Student: Which surface does this 63-residue minibinder cover on its target, an archaeal phage tail protein?

The target is MEANECYIANVGKDWHKIANCNVHMNVKRRLQRTVVRGAEGDDLLDEGAESAVYTITGSMSMDEYKQMLDIFRGGQPWFHDPFEDKQMKVLFSSIDYDSASGAYEFILVEDAEQHEIKS

The starting binder is GPPPPPSRRELLEELFEERKEAIKEGRGEVLPDGKVILYNDFGNASTISFSEEDFREFLRRLQ

Predicted structure:
């Protein structure tokens, strides 16, 4: 899945727009084998947690990068998922930046434990 | 009016000093191939790749 913009915010701060980017989302299902007693054959039940992994790429200026670095340092930000129009806490797992080209890659991982954004 | 935005050079200098401080405090690493890591308080890595020229300058300042 792809999108060209998304929003990210440290807790208690205004949304920061990431423009002109490629947002890639992967959802990985963990299958847990559950054997139902008394049933013939094994049934695979999809009882695993799903966590979305967002990879955001593009180019940005050093000034924009420093703003993202501030968010990266601020902990687990809120992320507005552009695909399902929902807000979630994410782990800012990594941030890569090439200072000469301006190319970047951010990796955000959905935190399965969510909190209300404005409560 | 508002102050002018920092130049690219000023921003690069700030990144150098930040990474130098992180390394001295054990919160950063120099990797081969011109990459420098800064770890945040949660243990996640921010990696910046410097051009060959900028990386040589960074290493000089680090020493």
């Amino acid at each position: 899945m792809e999108a060209n913009e998304c929003y990210i915010a440290n807790v208690g701060k205004d949304w920061h727009k990431i423009a002109n980017c490629n947002v890639h989302m992967n959802v990985k299902r963990r299958l847990q084998r559950t054997v139902v007693r008394g049933a013939e054959g094994d049934d695979l039940l999809d009882e695993g947690a799903e966590s979305a992994v967002y990879t955001i790429t593009g180019s940005m200026s050093m000034d924009e990068y420093k703003q993202m670095l501030d968010i990266f340092r601020g902990g687990q930000p809120w992320f507005h998922d552009p695909f399902e129009d929902k807000q979630m806490k994410v782990l800012f797992s990594s941030i890569d930046y090439d200072s000469a080209s301006g190319a970047y890659e951010f990796i955000l991982v959905e935190d399965a434990e969510q909190h209300e954004i404005k409560s | 009016g508002p102050p002018p935005p920092p130049s690219r050079r000023e921003l690069l200098e700030e990144l150098f000093e930040e990474r130098k401080e992180a390394i001295k405090e054990g919160r950063g690493e120099v990797l081969p191939d011109g990459k420098v890591i800064l770890y945040n308080d949660f243990g996640n890595a921010s990696t910046i790749s410097f051009s060959e020229e900028d990386f040589r300058e960074f290493l000089r300042r680090l020493q």

Tutor: It covers a helix and a neighbouring strand. The binder's first helix lies against target Met62, Tyr65, Lys66 and Arg73, while its third strand pairs with target Ile95 and Tyr97. All structures and outcomes here are computed, with no experimental check.

Student: Which binds more strongly, the p.Arg19Tyr mutant or the starting design?

Tutor: The mutant is predicted to, and becomes the incumbent, our best design so far. In the binder's first helix, Tyr19 keeps arginine's hydrogen bond to target Tyr65 and adds contact with Leu69, whose nonpolar side chain probably suits the ring.

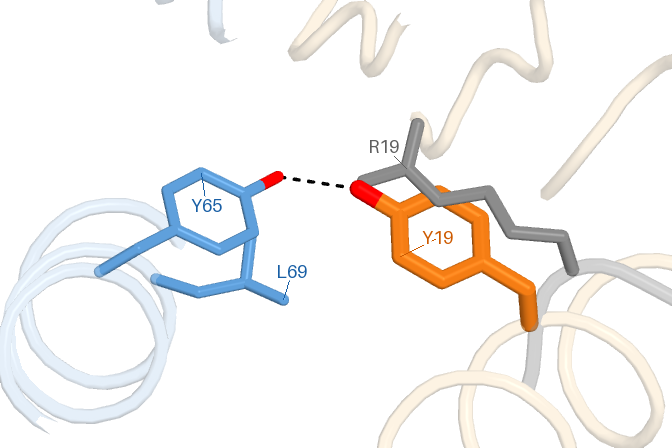
The p.Arg19Tyr change beside target Tyr65 and Leu69, with the old side chain gray, the new one orange and target residues blue. Dashes in these pictures mark polar contacts in a single prediction; only those that persist from model to model count as bonds in the text.

Student: Is p.Leu11Phe worth pursuing?

Tutor: No, predicted binding is far worse. Helical Leu11 rests against target Met62 and Asp63, whereas the mutant cannot be placed reliably. The larger, rigid ring may not fit.

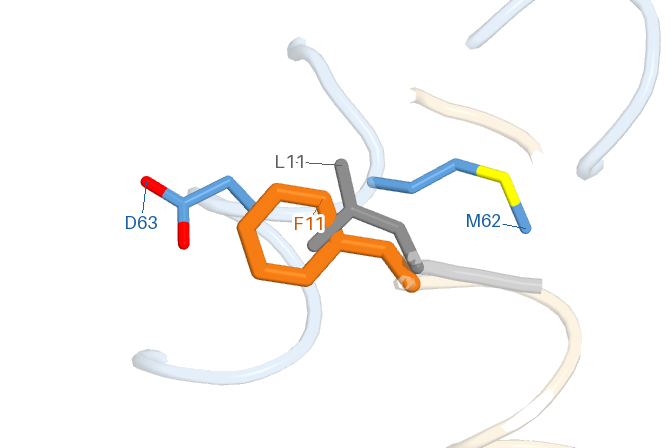
The p.Leu11Phe change beside target Met62 and Asp63.

Student: Is p.Pro6Lys tolerated?

Tutor: Yes, predicted affinity even improves greatly, making this the incumbent. Neither residue at this loop position touches the target consistently, so contacts don't explain the gain.

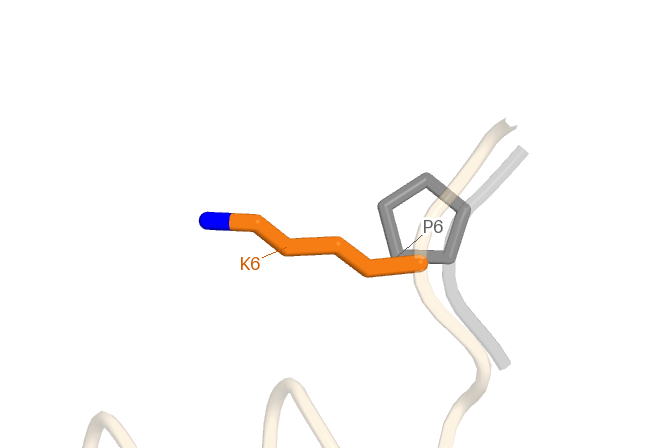
The p.Pro6Lys change, with no target residue close enough to draw.

Student: What would you expect from p.Asn44Ser?

Tutor: Expect much weaker binding. This third-strand position keeps its contacts with target Phe72 and Ser93, and serine adds a hydrogen bond to the Phe92 backbone. The loss is unexplained, and shows that an extra bond guarantees nothing.

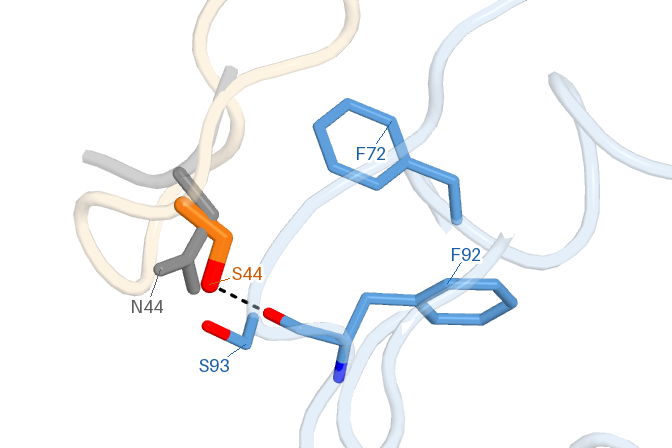
The p.Asn44Ser change beside target Phe72, Phe92 and Ser93.

Student: Should p.Phe42Leu bind worse than the incumbent?

Tutor: Yes, far worse in the prediction. The binder's loop residue Phe42 lies against target Gly75, while leucine only grazes Gln76 and Leu91. Glycine leaves backbone exposed, which a flat ring may cover better.

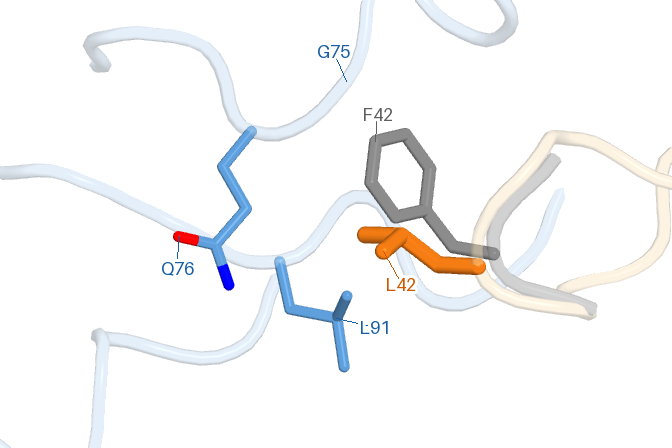
The p.Phe42Leu change beside target Gly75, Gln76 and Leu91.

Student: How does a mutant combining p.Arg8Tyr, p.Glu14Trp and p.Glu18Lys rank?

Tutor: The incumbent is predicted to be far stronger, and the mutant's placement is uncertain. In the incumbent's first helix, Arg8 touches target Met62 and bonds to the Ser99 backbone, while Glu14 and Glu18 form salt bridges with Lys66 and Arg73. Losing that charge pairing may matter, but no single change can be blamed.

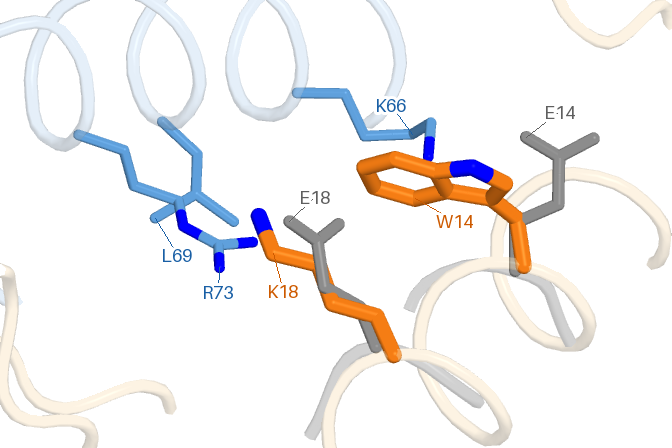
The p.Glu14Trp and p.Glu18Lys changes, laid onto the earlier design's pose, beside target Lys66, Leu69 and Arg73.

Student: Does p.Leu11Arg merit pursuing?

Tutor: No, it is modelled as much weaker, with no dependable binding arrangement. Leucine nestles among target Met62, Asp63 and Lys66. Since phenylalanine also fares badly, the site seems to favor a compact nonpolar side chain.

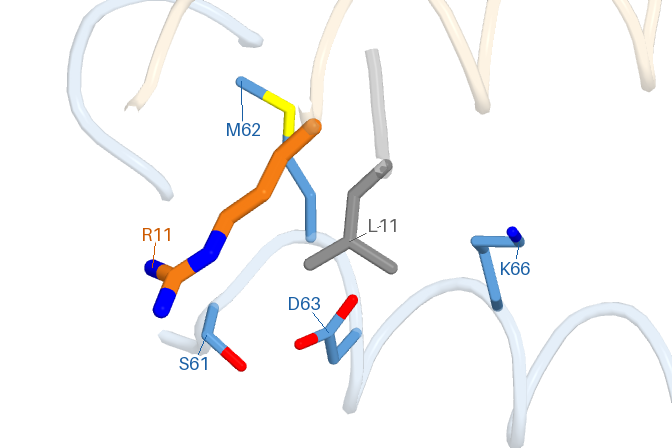
The p.Leu11Arg change beside target Ser61, Met62, Asp63 and Lys66.

Student: Can the binder take p.Leu12Met without losing affinity?

Tutor: No, predicted affinity drops sharply. Leu12, in the same helix, contacts target Met62, and the mutant finds no convincing position. Methionine is also nonpolar, so leucine's branched shape may matter.

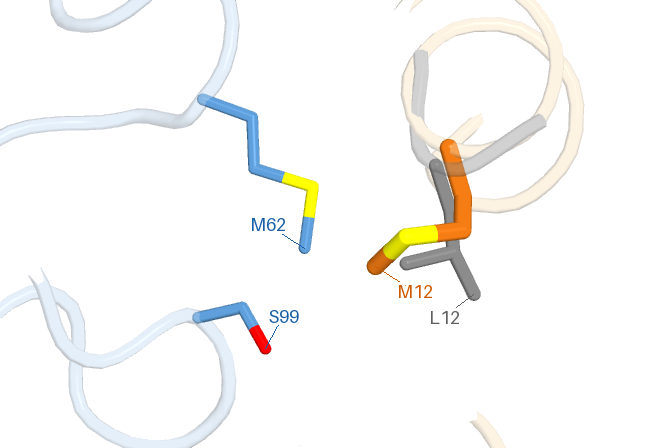
The p.Leu12Met change beside target Met62 and Ser99.

Student: What should p.Tyr19Trp do?

Tutor: Expect far weaker binding. Tryptophan only brushes target Tyr65 and Leu69, losing the hydrogen bond, and binder Glu14 loses its close fit against Lys66. Arginine and tyrosine both reach Tyr65 with a polar tip, which the bulkier ring apparently cannot mimic.

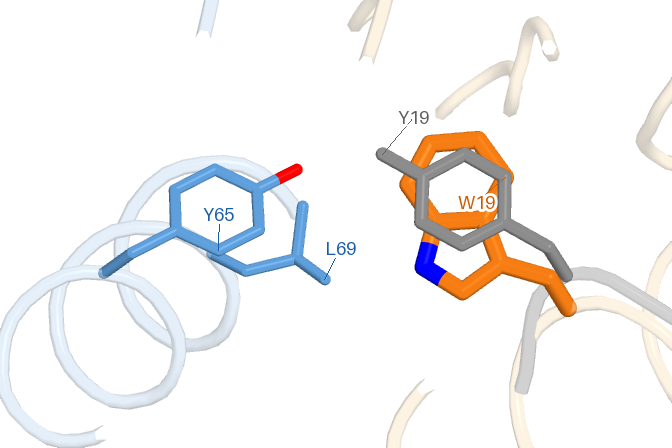
The p.Tyr19Trp change beside target Tyr65 and Leu69.

Student: Would p.Phe50Leu fall behind the incumbent?

Tutor: Yes, its predicted binding is far poorer, with no trustworthy placement. Phe50, in the loop after the binder's third strand, only skims target Ser99, hardly enough to explain this. It might support the binder's own fold.

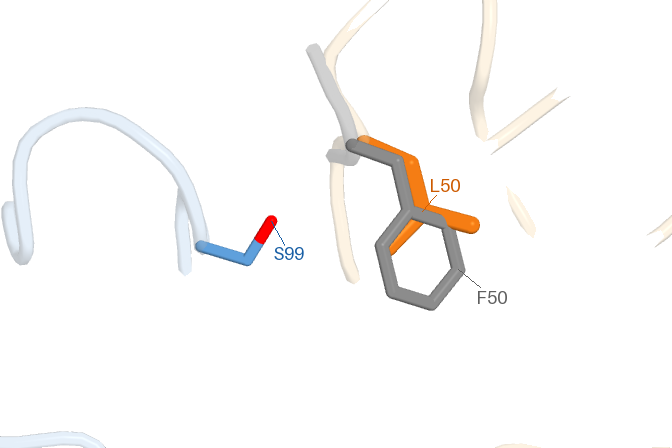
The p.Phe50Leu change beside target Ser99.

Student: Which is stronger, p.Glu14Asp or the incumbent?

Tutor: The incumbent, by prediction. Both acids touch target Lys66 and form the salt bridge, so the contacts show no clear cause. Aspartate is shorter and generally less comfortable in a helix, which could contribute.

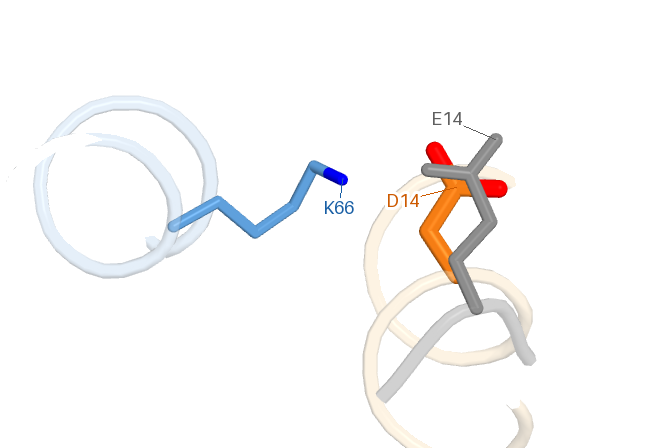
The p.Glu14Asp change beside target Lys66.

Student: Is combining p.Arg8Met, p.Ala45Ile and p.Ile48Trp worthwhile?

Tutor: No, computed binding is much worse, and the complex is unresolved. In the incumbent, Arg8 meets target Met62 and Ser99, Ala45 pairs with the Ile95 backbone, and Ile48 touches Tyr97 and Ser99. Both helix and strand are altered, so the cause cannot be isolated.

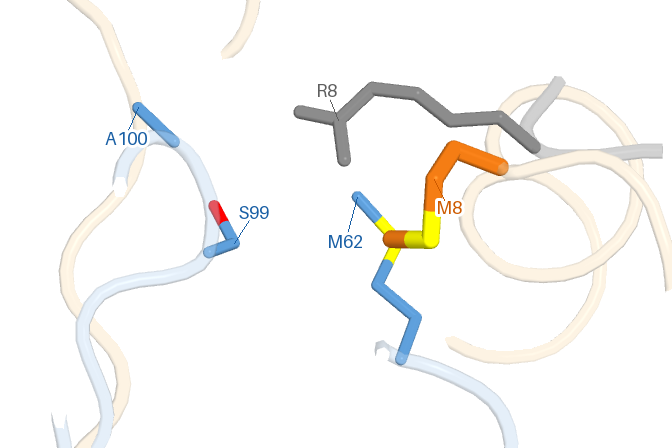
The p.Arg8Met change, laid onto the earlier design's pose, beside target Met62, Ser99 and Ala100.

Student: Does affinity survive p.Thr47Asn?

Tutor: No, some predicted affinity is lost. Asparagine keeps the strand pairing with target Ile95 and Tyr97, adds a bond to the Ile95 backbone and touches Asp96, which also gains a salt bridge with binder Lys35. Threonine's greater preference for strands may outweigh those additions.

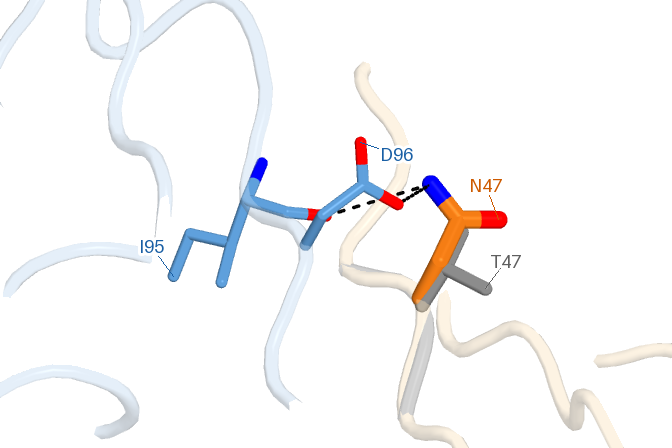
The p.Thr47Asn change beside target Ile95 and Asp96.

Student: What do you expect of p.Phe42Thr?

Tutor: Expect a large drop in binding. Threonine gives up the contact with target Gly75 and scarcely reaches Leu91. As with leucine, a smaller side chain seems unable to replace the ring.

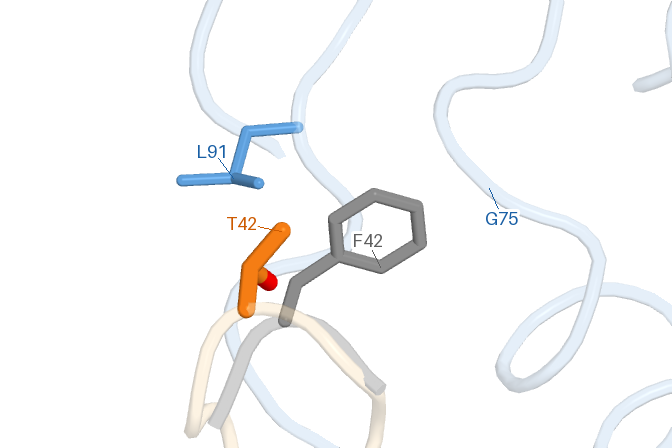
The p.Phe42Thr change beside target Gly75 and Leu91.

Student: Should p.Ala45Leu bind less well than the incumbent?

Tutor: Yes, it is predicted to be far weaker. The backbone pairing with target Ile95 persists, and binder Glu18 gains contact with Arg73, so contacts offer no explanation. Extra bulk may be awkward on this strand.

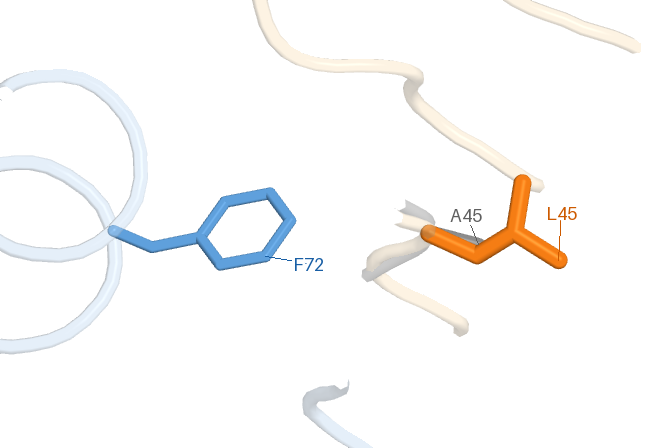
The p.Ala45Leu change beside target Phe72.

Student: How does p.Ile48Val rank against the incumbent?

Tutor: The incumbent is modelled as stronger. Valine touches target Tyr65 instead of Tyr97 and Ser99. Binder Phe50 settles against Ser99, while Leu15 loses contact with Lys66. Isoleucine's extra carbon probably fills this site better.

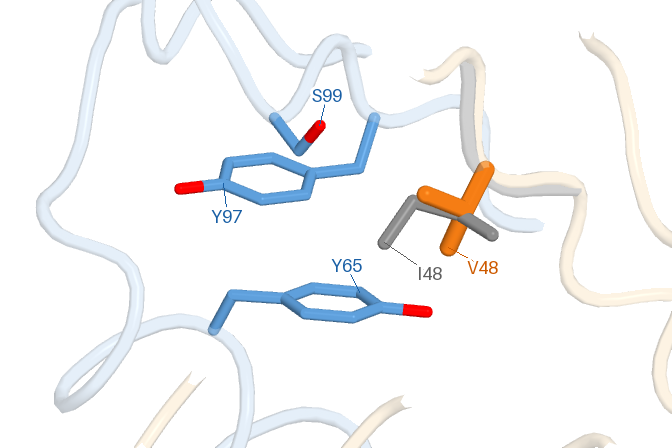
The p.Ile48Val change beside target Tyr65, Tyr97 and Ser99.

Student: Is p.Leu38His worth taking further?

Tutor: No, predicted binding is worse. On the binder's second strand, Leu38 sits against target Leu69 and Arg73. Histidine meets these and Phe72 only lightly, and binder Glu14 loses its salt bridge with Lys66. A polar ring probably suits this largely nonpolar patch less well.

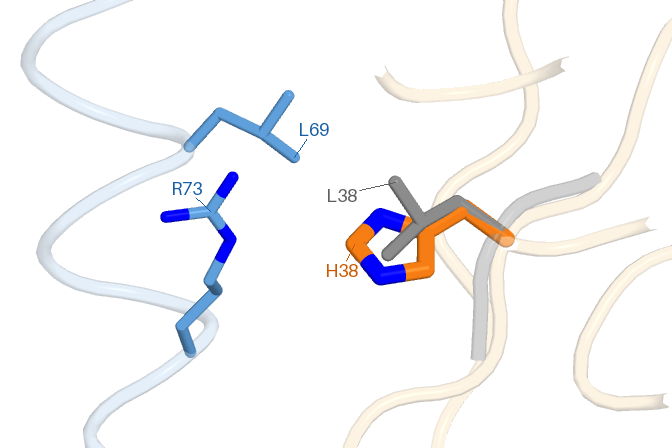
The p.Leu38His change beside target Leu69 and Arg73.

Student: Are p.Asn44Ser, p.Ser46Ala and p.Ser51Pro tolerated together?

Tutor: Yes, predicted affinity improves, and this becomes the incumbent. Ser44 keeps its contacts and bonds to the backbone of target Phe92 and Ser93. Ala46 gives up serine's hydrogen bond to Tyr65 but stays against Phe72 and Ile95. In the following loop, Pro51 rests on Ala100, which serine only grazed. Binder Glu18 and Tyr19 also gain contact with Leu69, and Glu18 with Arg73. Since p.Asn44Ser alone fares badly, context seems to matter, but no single change earns the credit.

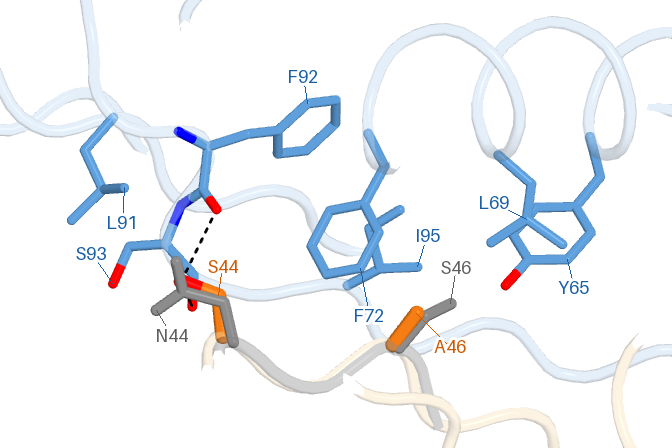
The p.Asn44Ser and p.Ser46Ala changes among target Tyr65, Leu69, Phe72, Leu91, Phe92, Ser93 and Ile95.

Student: Which design is best overall?

Tutor: That mutant, carrying p.Pro6Lys, p.Arg19Tyr, p.Asn44Ser, p.Ser46Ala and p.Ser51Pro. It is predicted to bind far better than the start, with a confidently modelled interface.

Its sequence is GPPPPKSRRELLEELFEEYKEAIKEGRGEVLPDGKVILYNDFGSAATISFPEEDFREFLRRLQ

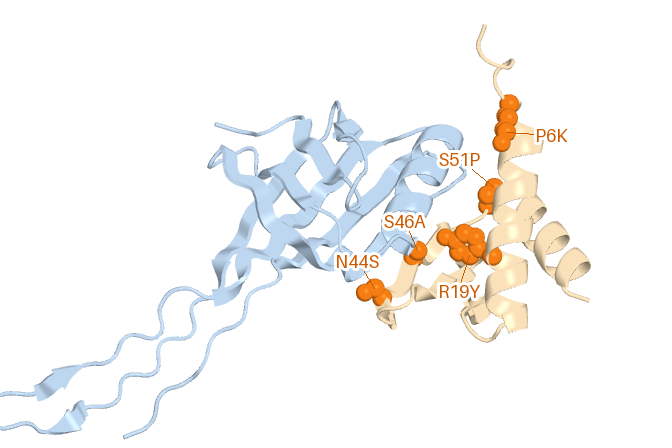
The final complex, with the target pale blue, the binder pale orange and side chains that differ from the start as orange spheres.

Student: So what does this target want from a binder?

Tutor: Along the target helix, the predictions favor binder leucines at 11 and 12 against Met62, Glu14 opposite Lys66, Tyr19 reaching Tyr65 and Leu69, and nonpolar Leu38 near Phe72 and Arg73. Arg8 and Glu18 supply polar contacts, though neither is changed alone.

Around the target strand, they favor backbone pairing through small Ala45 and branched Thr47, with Ile48 against Tyr97 and phenylalanines at 42 and 50. Lys6 helps without steady contact, while Ser44, Ala46 and Pro51 are supported only as a set.

They disfavor enlarging binder positions 11 or 45, putting methionine at 12 or tryptophan at 19, shortening 14 or 48, removing either of those phenylalanine rings, and trading a good fit for extra hydrogen bonds.